# Nanobody variants against a phage head-tail adapter protein

The target is a phage head-tail adapter protein. The nanobody's site on it is a surface of strands and adjoining loops.

Target sequence: MIAGRMKYKLALLMPSTIENDFGEAKTTYEQTRIVNAERVKNNGRRSEEVGEHFPDYNAEFNIRDAHPVDENWRVQQLGGHLYTVTNIIPNIDKGMKTLICERVNE

Starting nanobody: EVQLVESGGGLVQPGGSLTLSCAASGFTFRTALMAWYRQAPGKKRELVAAIISIGDAGYMDSVKGRFTISRDNAKNSVYLQMNSLRAEDTAVYYCARYDPTTTGFASWGQGTLVTVSS

Co-folded model of the target and the binder:
């Protein structure tokens, strides 16, 4: 287990679609759990530029494979931004998976 | 209007205990993700603990085993029980509310000062 390298906390948010009385689809997000995560380091340029000129619009997080999460879920990095999971890359050899995420703006 | 009002801060000796409270209003509390943050002088505000609507909690390593976050949905309140306090826990403690359904921005309280000193 690599818990010592997992310094970040993510709240995993499961999408649920509710239709109102007018037939409009509304997406809500159900809080499922808080998990430990490692933020995948960008190349050397990205680490020097974080928080200065170009806000992070994308993020990659490593979490344990056992945590339920799927595409279109959201993750709230505690102390950071809200993201939508756009892709998941398994790493079976390490029992991990990588969440490829895009920042929810506004 | 979202309002978060922290209380319970004060001066304590090392090894002592305090319970912080955060009274919340202006939003649906039972579905909110709530957190405690702290800011020591000259340092950035940092997460201490968080609790989701269904009661699962997360703690930063520096406080795990010593602090407990809890919520009481009937009283619209979140609490931070702080045990085995150390000098490095000295900070202004802030209650925070996240809205994960829109932008994820937190709403903040005004803070309560905790000083751990002999």
């Amino acid at each position: 287990m690599i818990a010592g390298r997992m310094k970040y906390k993510l709240a995993l948010l499961m999408p649920s679609t509710i239709e109102n009385d007018f037939g409009e689809a509304k997406t809500t997000y159900e809080q499922t759990r808080i998990v430990n995560a490692e933020r995948v380091k960008n190349n050397g340029r990205r680490s020097e530029e974080v928080g200065e000129h170009f806000p992070d619009y994308n993020a990659e997080f490593n979490i344990r494979d056992a945590h339920p999460v799927d595409e279109n879920w959201r993750v709230q990095q505690l102390g950071g931004h809200l993201y939508t999971v756009t892709n998941i890359i398994p790493n079976i050899d390490k029992g991990m998976k990588t969440l490829i995420c895009e920042r929810v703006n506004e | 209007e979202v309002q978060l009002v922290e209380s319970g801060g004060g001066l304590v000796q090392p090894g002592g205990s305090l319970t912080l409270s955060c009274a919340a209003s202006g939003f649906t509390f039972r579905t909110a993700l709530m957190a405690w943050y702290r800011q020591a002088p000259g340092k950035k505000r940092e997460l201490v603990a968080a609790i989701i609507s269904i009661g699962d909690a997360g703690y930063m390593d520096s406080v795990k085993g010593r602090f407990t976050i809890s919520r009481d949905n009937a009283k619209n309140s979140v609490y931070l029980q702080m045990n085995s306090l150390r000098a490095e826990d000295t900070a202004v403690y802030y209650c925070a509310r996240y809205d994960p359904t829109t932008t994820g921005f937190a709403s903040w309280g005004q803070g309560t000062l905790v000083t751990v000193s002999s």

The nanobody's CDR2 loop lies along the target strand from Gln31 to Ile34, its framework meets the target loop at Leu78 and Gly79, and CDR3 reaches target Leu13, Gln76 and Glu106. All structures and shifts in binding here are computed, and none is confirmed by experiment. Each design builds on the current lead, initially the starting nanobody.

## Tryptophan in place of Ala50

What does a bulky ring do at this CDR2 position? It is predicted to be strongly deleterious. Alanine only grazes target Ile34 and Leu78, and with tryptophan no reliable binding arrangement emerges. The ring probably has too little room.

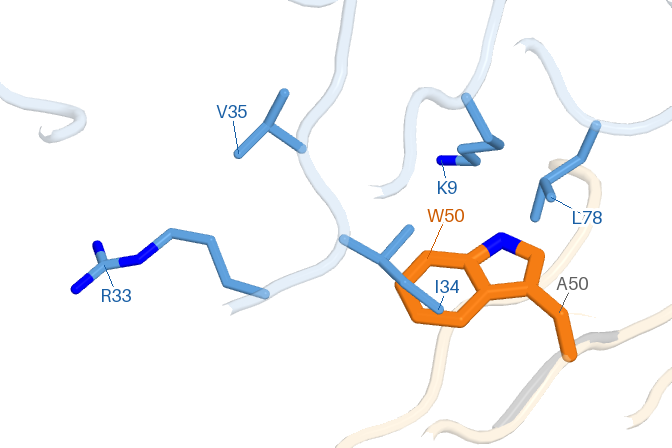
Tryptophan (orange) in place of Ala50 (gray), overlaid on the earlier pose, with target Lys9, Arg33, Ile34, Val35 and Leu78 in blue. The close-ups each come from a single predicted structure, whose polar contacts are dashed; the text goes by what most predictions agree on, which may be fewer bonds.

## Tyrosine in place of Ala32

How does a larger side chain fare in CDR1? The change is predicted to be neutral. Both residues merely brush target Gln31, so the ring apparently finds no useful surface.

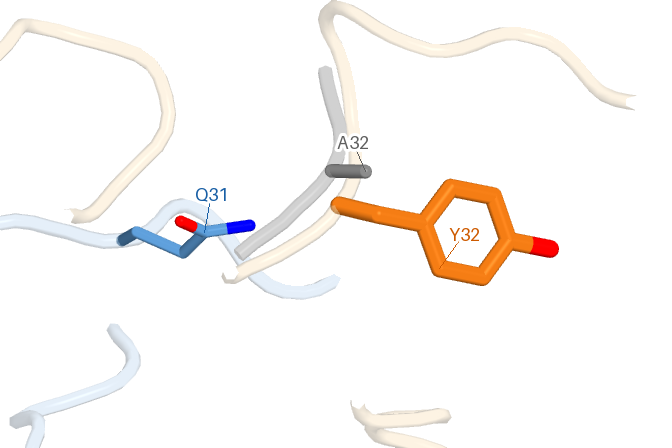
Tyrosine in place of Ala32, beside target Gln31.

## Valine in place of Ile54

Does shortening this CDR2 side chain matter? Predicted binding stays about the same. Either residue skims target Gln31 and Thr32, and new packing of binder Asp56 against target Arg33 brings no evident benefit.

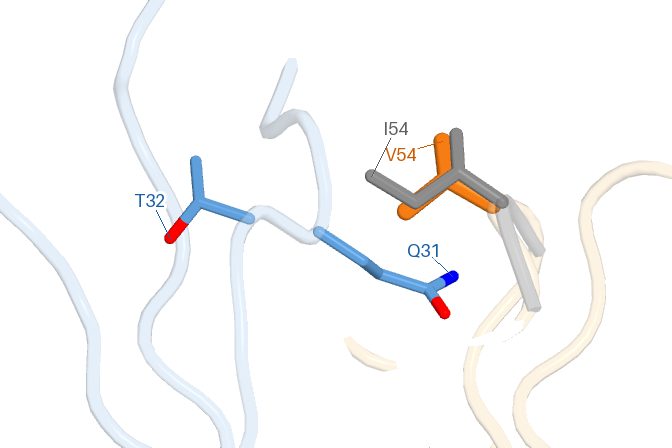
Valine in place of Ile54, near target Gln31 and Thr32.

## Methionine in place of Ile51

What comes of a more flexible side chain in CDR2? The predicted effect is neutral. Contact with target Ile34 remains marginal. Binder Ile54, Asp56 and Tyr98 gain packing against target Thr32, Arg33 and Leu78 respectively, while binder Met60 leaves target Lys9.

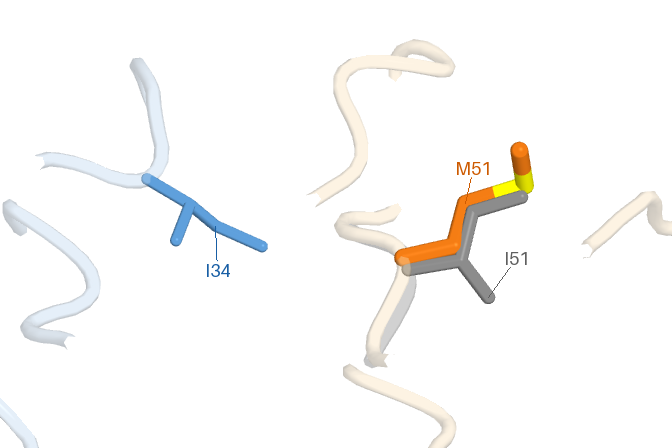
Methionine in place of Ile51, beside target Ile34.

## Tyrosine in place of Ile54

How does an aromatic ring compare with isoleucine here? This design is predicted to bind far worse. Isoleucine sits lightly beside target Gln31 and Thr32, whereas the tyrosine variant cannot be placed with confidence. Since valine is tolerated, the loop may need a compact or beta-branched residue.

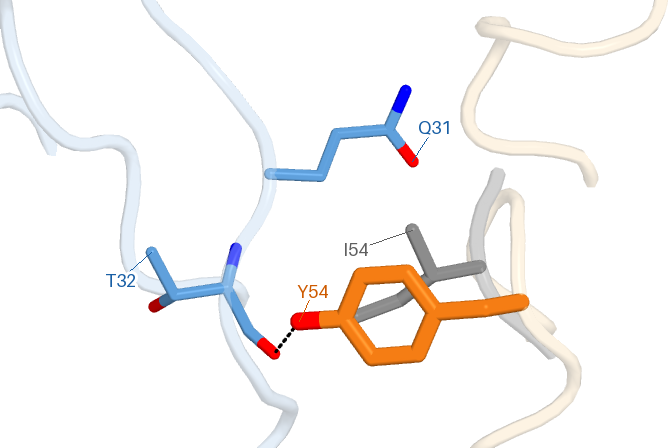
Tyrosine in place of Ile54, with target Gln31 and Thr32.

## Threonine in place of Ala57

What does a small, branched, polar residue do in CDR2? It is predicted to strengthen binding, and this design becomes the current lead.

Like alanine, threonine hardly meets target Ile34. Nearby, however, binder Ser53 adds a hydrogen bond to target Gln31, and binder Ile54 and Asp56 settle against target Thr32 and Arg33, although binder Met60 loses target Lys9. Threonine may act indirectly by shaping the loop along the strand.

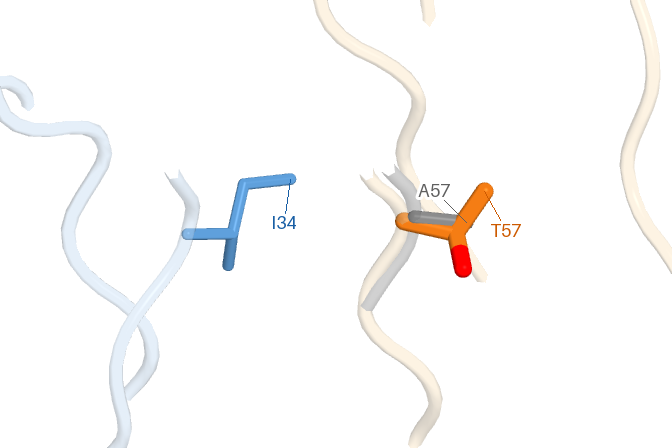
Threonine in place of Ala57, beside target Ile34.

## Leucine in place of Thr101

What follows from a longer, nonpolar side chain in CDR3? The change is predicted to be beneficial and is carried forward. Threonine scarcely reaches target Arg74, while leucine rests against target Tyr29. An aromatic ring is a good partner for a hydrocarbon side chain, which plausibly explains the gain.

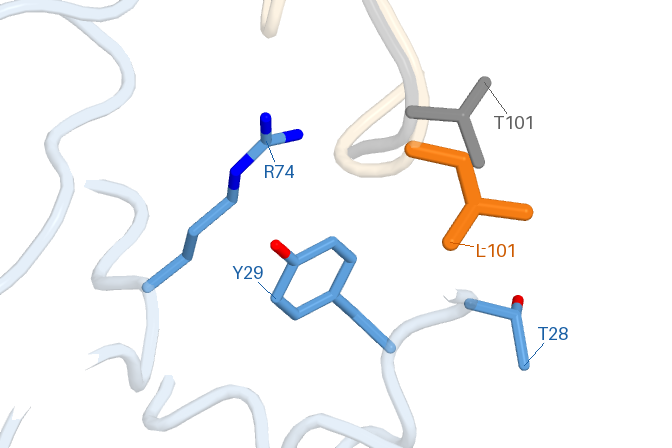
Leucine in place of Thr101, with target Thr28, Tyr29 and Arg74.

## Phenylalanine in place of Tyr98

What happens when this CDR3 ring has no hydroxyl? The design is predicted to bind much worse. In the current lead, tyrosine lies against target Gln76 and Leu78 and hydrogen-bonds to the backbone of target Gly79. Phenylalanine keeps only the Gln76 packing, and binder Gly104 loses its backbone bond to that same residue. The hydroxyl seems to anchor both the ring and its loop.

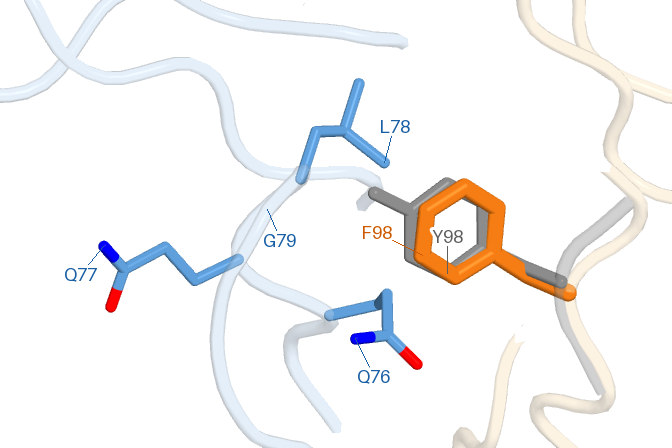
Phenylalanine in place of Tyr98, with target Gln76 through Gly79.

## Threonine in place of Pro100

How does CDR3 respond to exchanging its proline? This design is predicted to bind better and takes over as the current lead. Threonine retains proline's packing against target Leu13 and adds target Gln76. That contact, or a less constrained backbone, may account for the improvement.

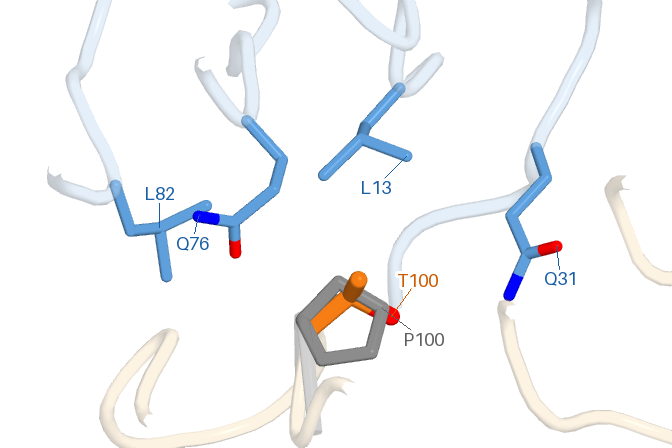
Threonine in place of Pro100, among target Leu13, Gln31, Gln76 and Leu82.

## Arginine in place of Tyr98

What does a long, charged hydrogen-bond donor do here? It is predicted to weaken binding sharply.

Arginine still lies against target Gln76, but trades the Leu78 packing and Gly79 bond for bonds to the target backbone at Leu78 and Gly80. Binder Leu101 gains a backbone bond to target Arg74, while binder Gly104 loses its bond to target Gln76. As with phenylalanine, the loss of tyrosine's particular fit appears decisive.

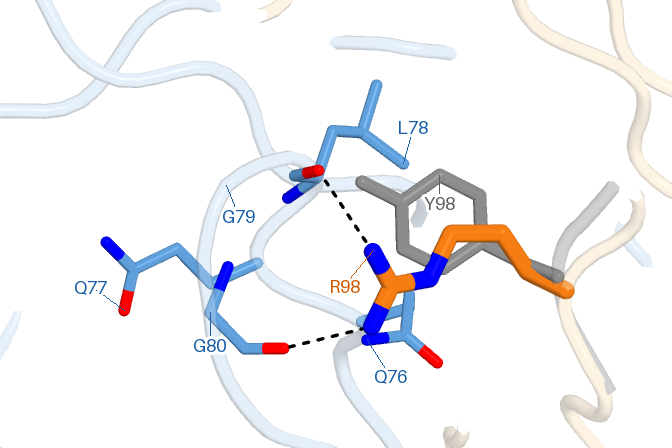
Arginine in place of Tyr98, with target Gln76 through Gly80.

## Valine in place of Ile54, alongside Thr57

Does valine behave differently in the current lead? It is again predicted to be neutral. Isoleucine now packs against target Thr32, and valine only skirts it and target Gln31, suggesting that this packing contributes little.

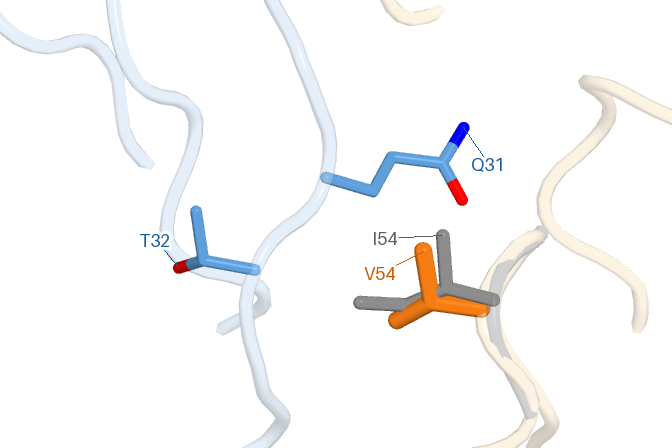
Valine in place of Ile54, beside target Gln31 and Thr32.

## Glutamine in place of Leu33

How does a polar amide fare at this CDR1 position? The predicted effect is severely deleterious. Leucine nestles against target Leu78, whereas glutamine makes only glancing contact with target Ala11, Gln31, Gln76 and Leu78.

Binder Ala50 picks up target Leu78, but binder Leu47 and Asp56 lose their packing against target Lys9 and Arg33, and binder Ser53 loses its added bond to target Gln31. The hydrophobic leucine pair probably helps seat the wider interface.

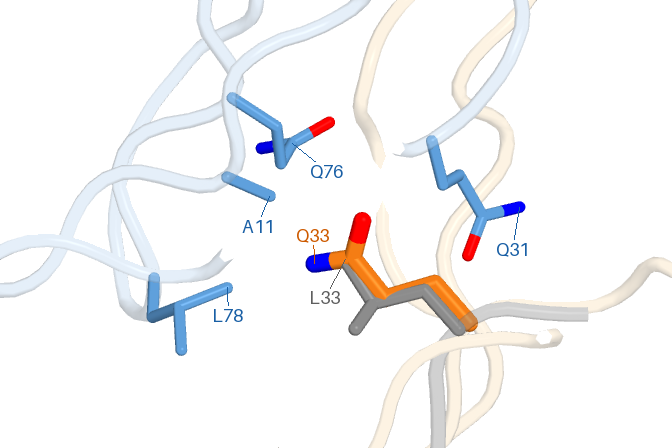
Glutamine in place of Leu33, among target Ala11, Gln31, Gln76 and Leu78.

## Threonine in place of Ala32

Does a small hydroxyl-bearing residue alter things here? Binding is predicted to be essentially unchanged. Threonine, like alanine and tyrosine, has only faint contact with target Gln31.

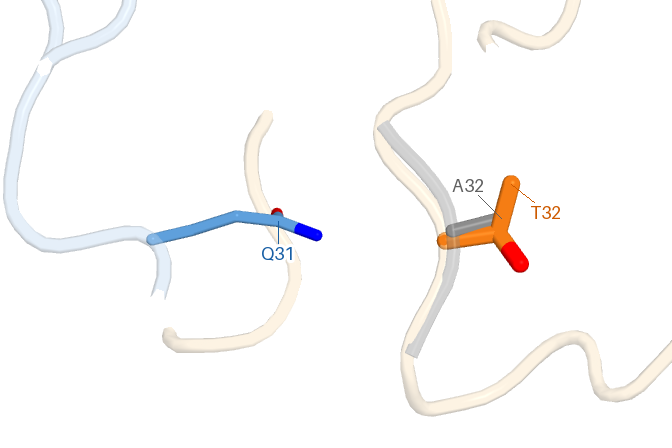
Threonine in place of Ala32, near target Gln31.

## Threonine in place of Ile52

What happens with a smaller, more polar residue at this CDR2 position? The change is predicted to be neutral. Isoleucine spans target Gln31 through Ile34, and threonine keeps all but Thr32. Binder Ser53 loses a hydrogen bond to target Gln31, while binder Leu33 gains target Ala11. The shared branched shape may preserve enough of the fit.

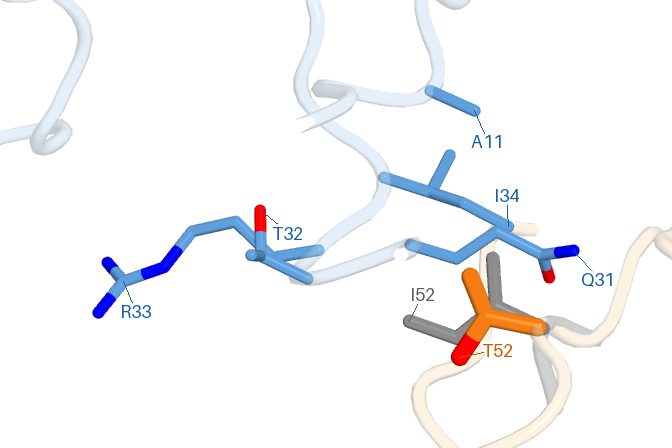
Threonine in place of Ile52, with target Ala11 and Gln31 through Ile34.

## Aspartate in place of Gly104

What does a negative charge do at this point in CDR3? It is predicted to weaken binding. Glycine's backbone bond to target Gln76 gives way to a hydrogen bond with target His81, packing against target His81 and Leu82, and a salt bridge with target Arg103. Binder Thr100 also loses target Gln76. The new contacts apparently cannot repay that disruption or the cost of stripping water from a carboxylate.

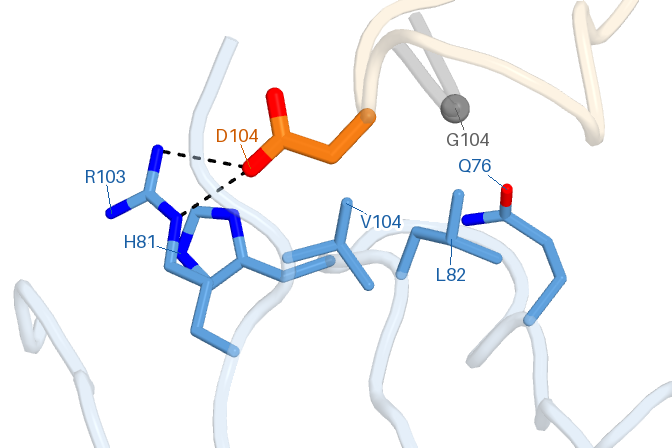
Aspartate in place of Gly104, with target Gln76, His81, Leu82 and Arg103.

## Asparagine in place of Phe105

How does a small amide compare with this CDR3 ring? The design is predicted to bind about equally well. Phenylalanine leans on target Glu106, and asparagine has no lasting target contact. Packing a nonpolar ring against that charged residue seems to be worth little.

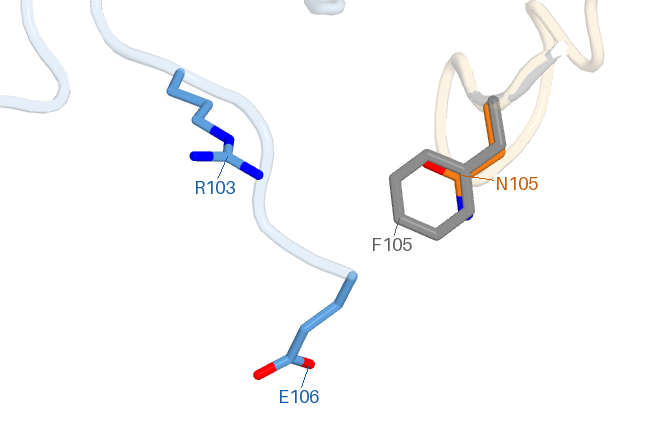
Asparagine in place of Phe105, near target Arg103 and Glu106.

## Isoleucine in place of Leu101

Does moving the side chain's branch point matter? The prediction is neutral, so leucine stays. Both isomers meet target Tyr29, and isoleucine's added backbone bond to target Arg74 yields no clear advantage.

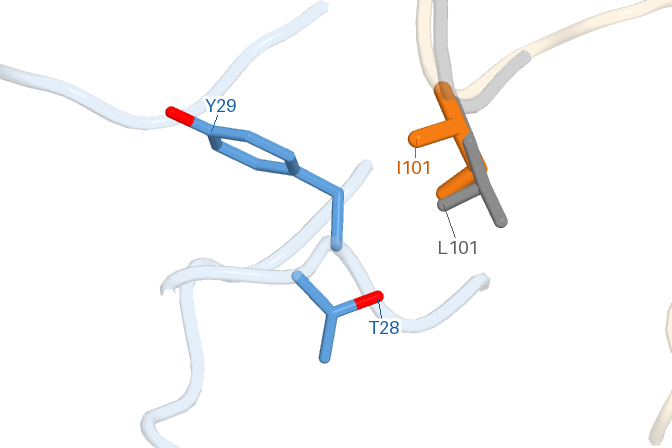
Isoleucine in place of Leu101, beside target Thr28 and Tyr29.

## Tyrosine in place of Gly104

What does a large, uncharged ring do here? It is predicted to be highly deleterious. Packing against target Gln76 replaces glycine's backbone bond, while binder Thr100 and Leu101 lose target Gln76 and Tyr29 respectively. Together with aspartate, this suggests that a side chain here displaces CDR3.

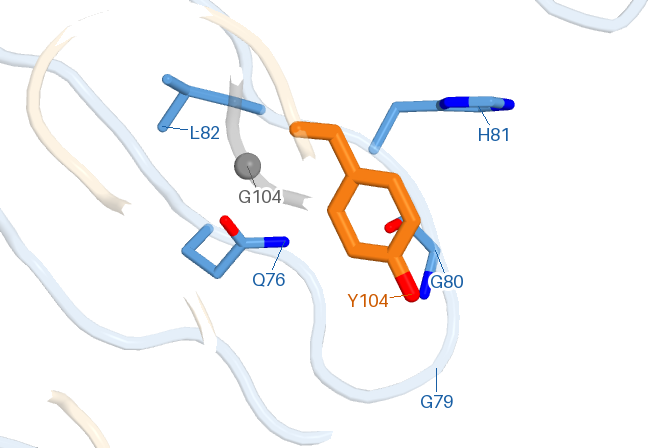
Tyrosine in place of Gly104, with target Gln76 and Gly79 through Leu82.

## The highest-ranked design

The best design has threonine in place of Ala57, threonine in place of Pro100 and leucine in place of Thr101. It is predicted to bind far better than the starting nanobody.

Final sequence: EVQLVESGGGLVQPGGSLTLSCAASGFTFRTALMAWYRQAPGKKRELVAAIISIGDTGYMDSVKGRFTISRDNAKNSVYLQMNSLRAEDTAVYYCARYDTLTTGFASWGQGTLVTVSS

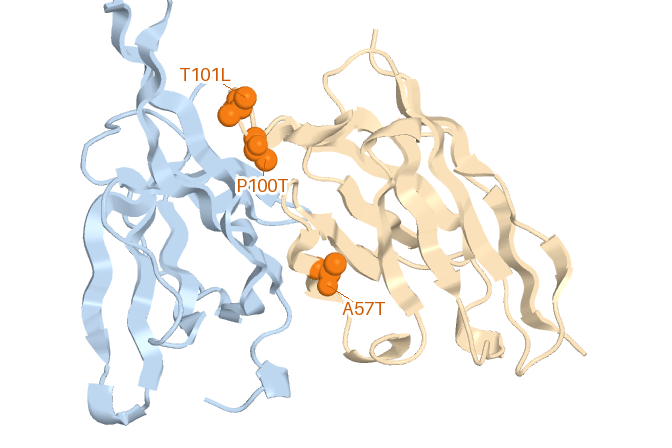
The final complex, with the target pale blue, the binder pale orange and the changed side chains as orange spheres.

## What this target wants from a binder

The predictions favor binder Tyr98, whose ring and hydroxyl fit target Gln76, Leu78 and Gly79, and hydrophobic Leu33 against target Leu78. In CDR3 they also favor Thr100 against target Leu13 and Gln76, leucine or isoleucine at 101 against target Tyr29, and glycine at 104. Along the target strand from Gln31 to Ile34, they prefer threonine to alanine at binder position 57 and accept compact, branched residues at 52 and 54.

Binder positions 32, 51 and 105 tolerate the changes tried without predicted gain. The predictions argue against large rings at binder positions 50, 54 and 104, a polar amide at 33, and giving up the contacts of Tyr98 or Gly104, even in exchange for new hydrogen bonds or a salt bridge.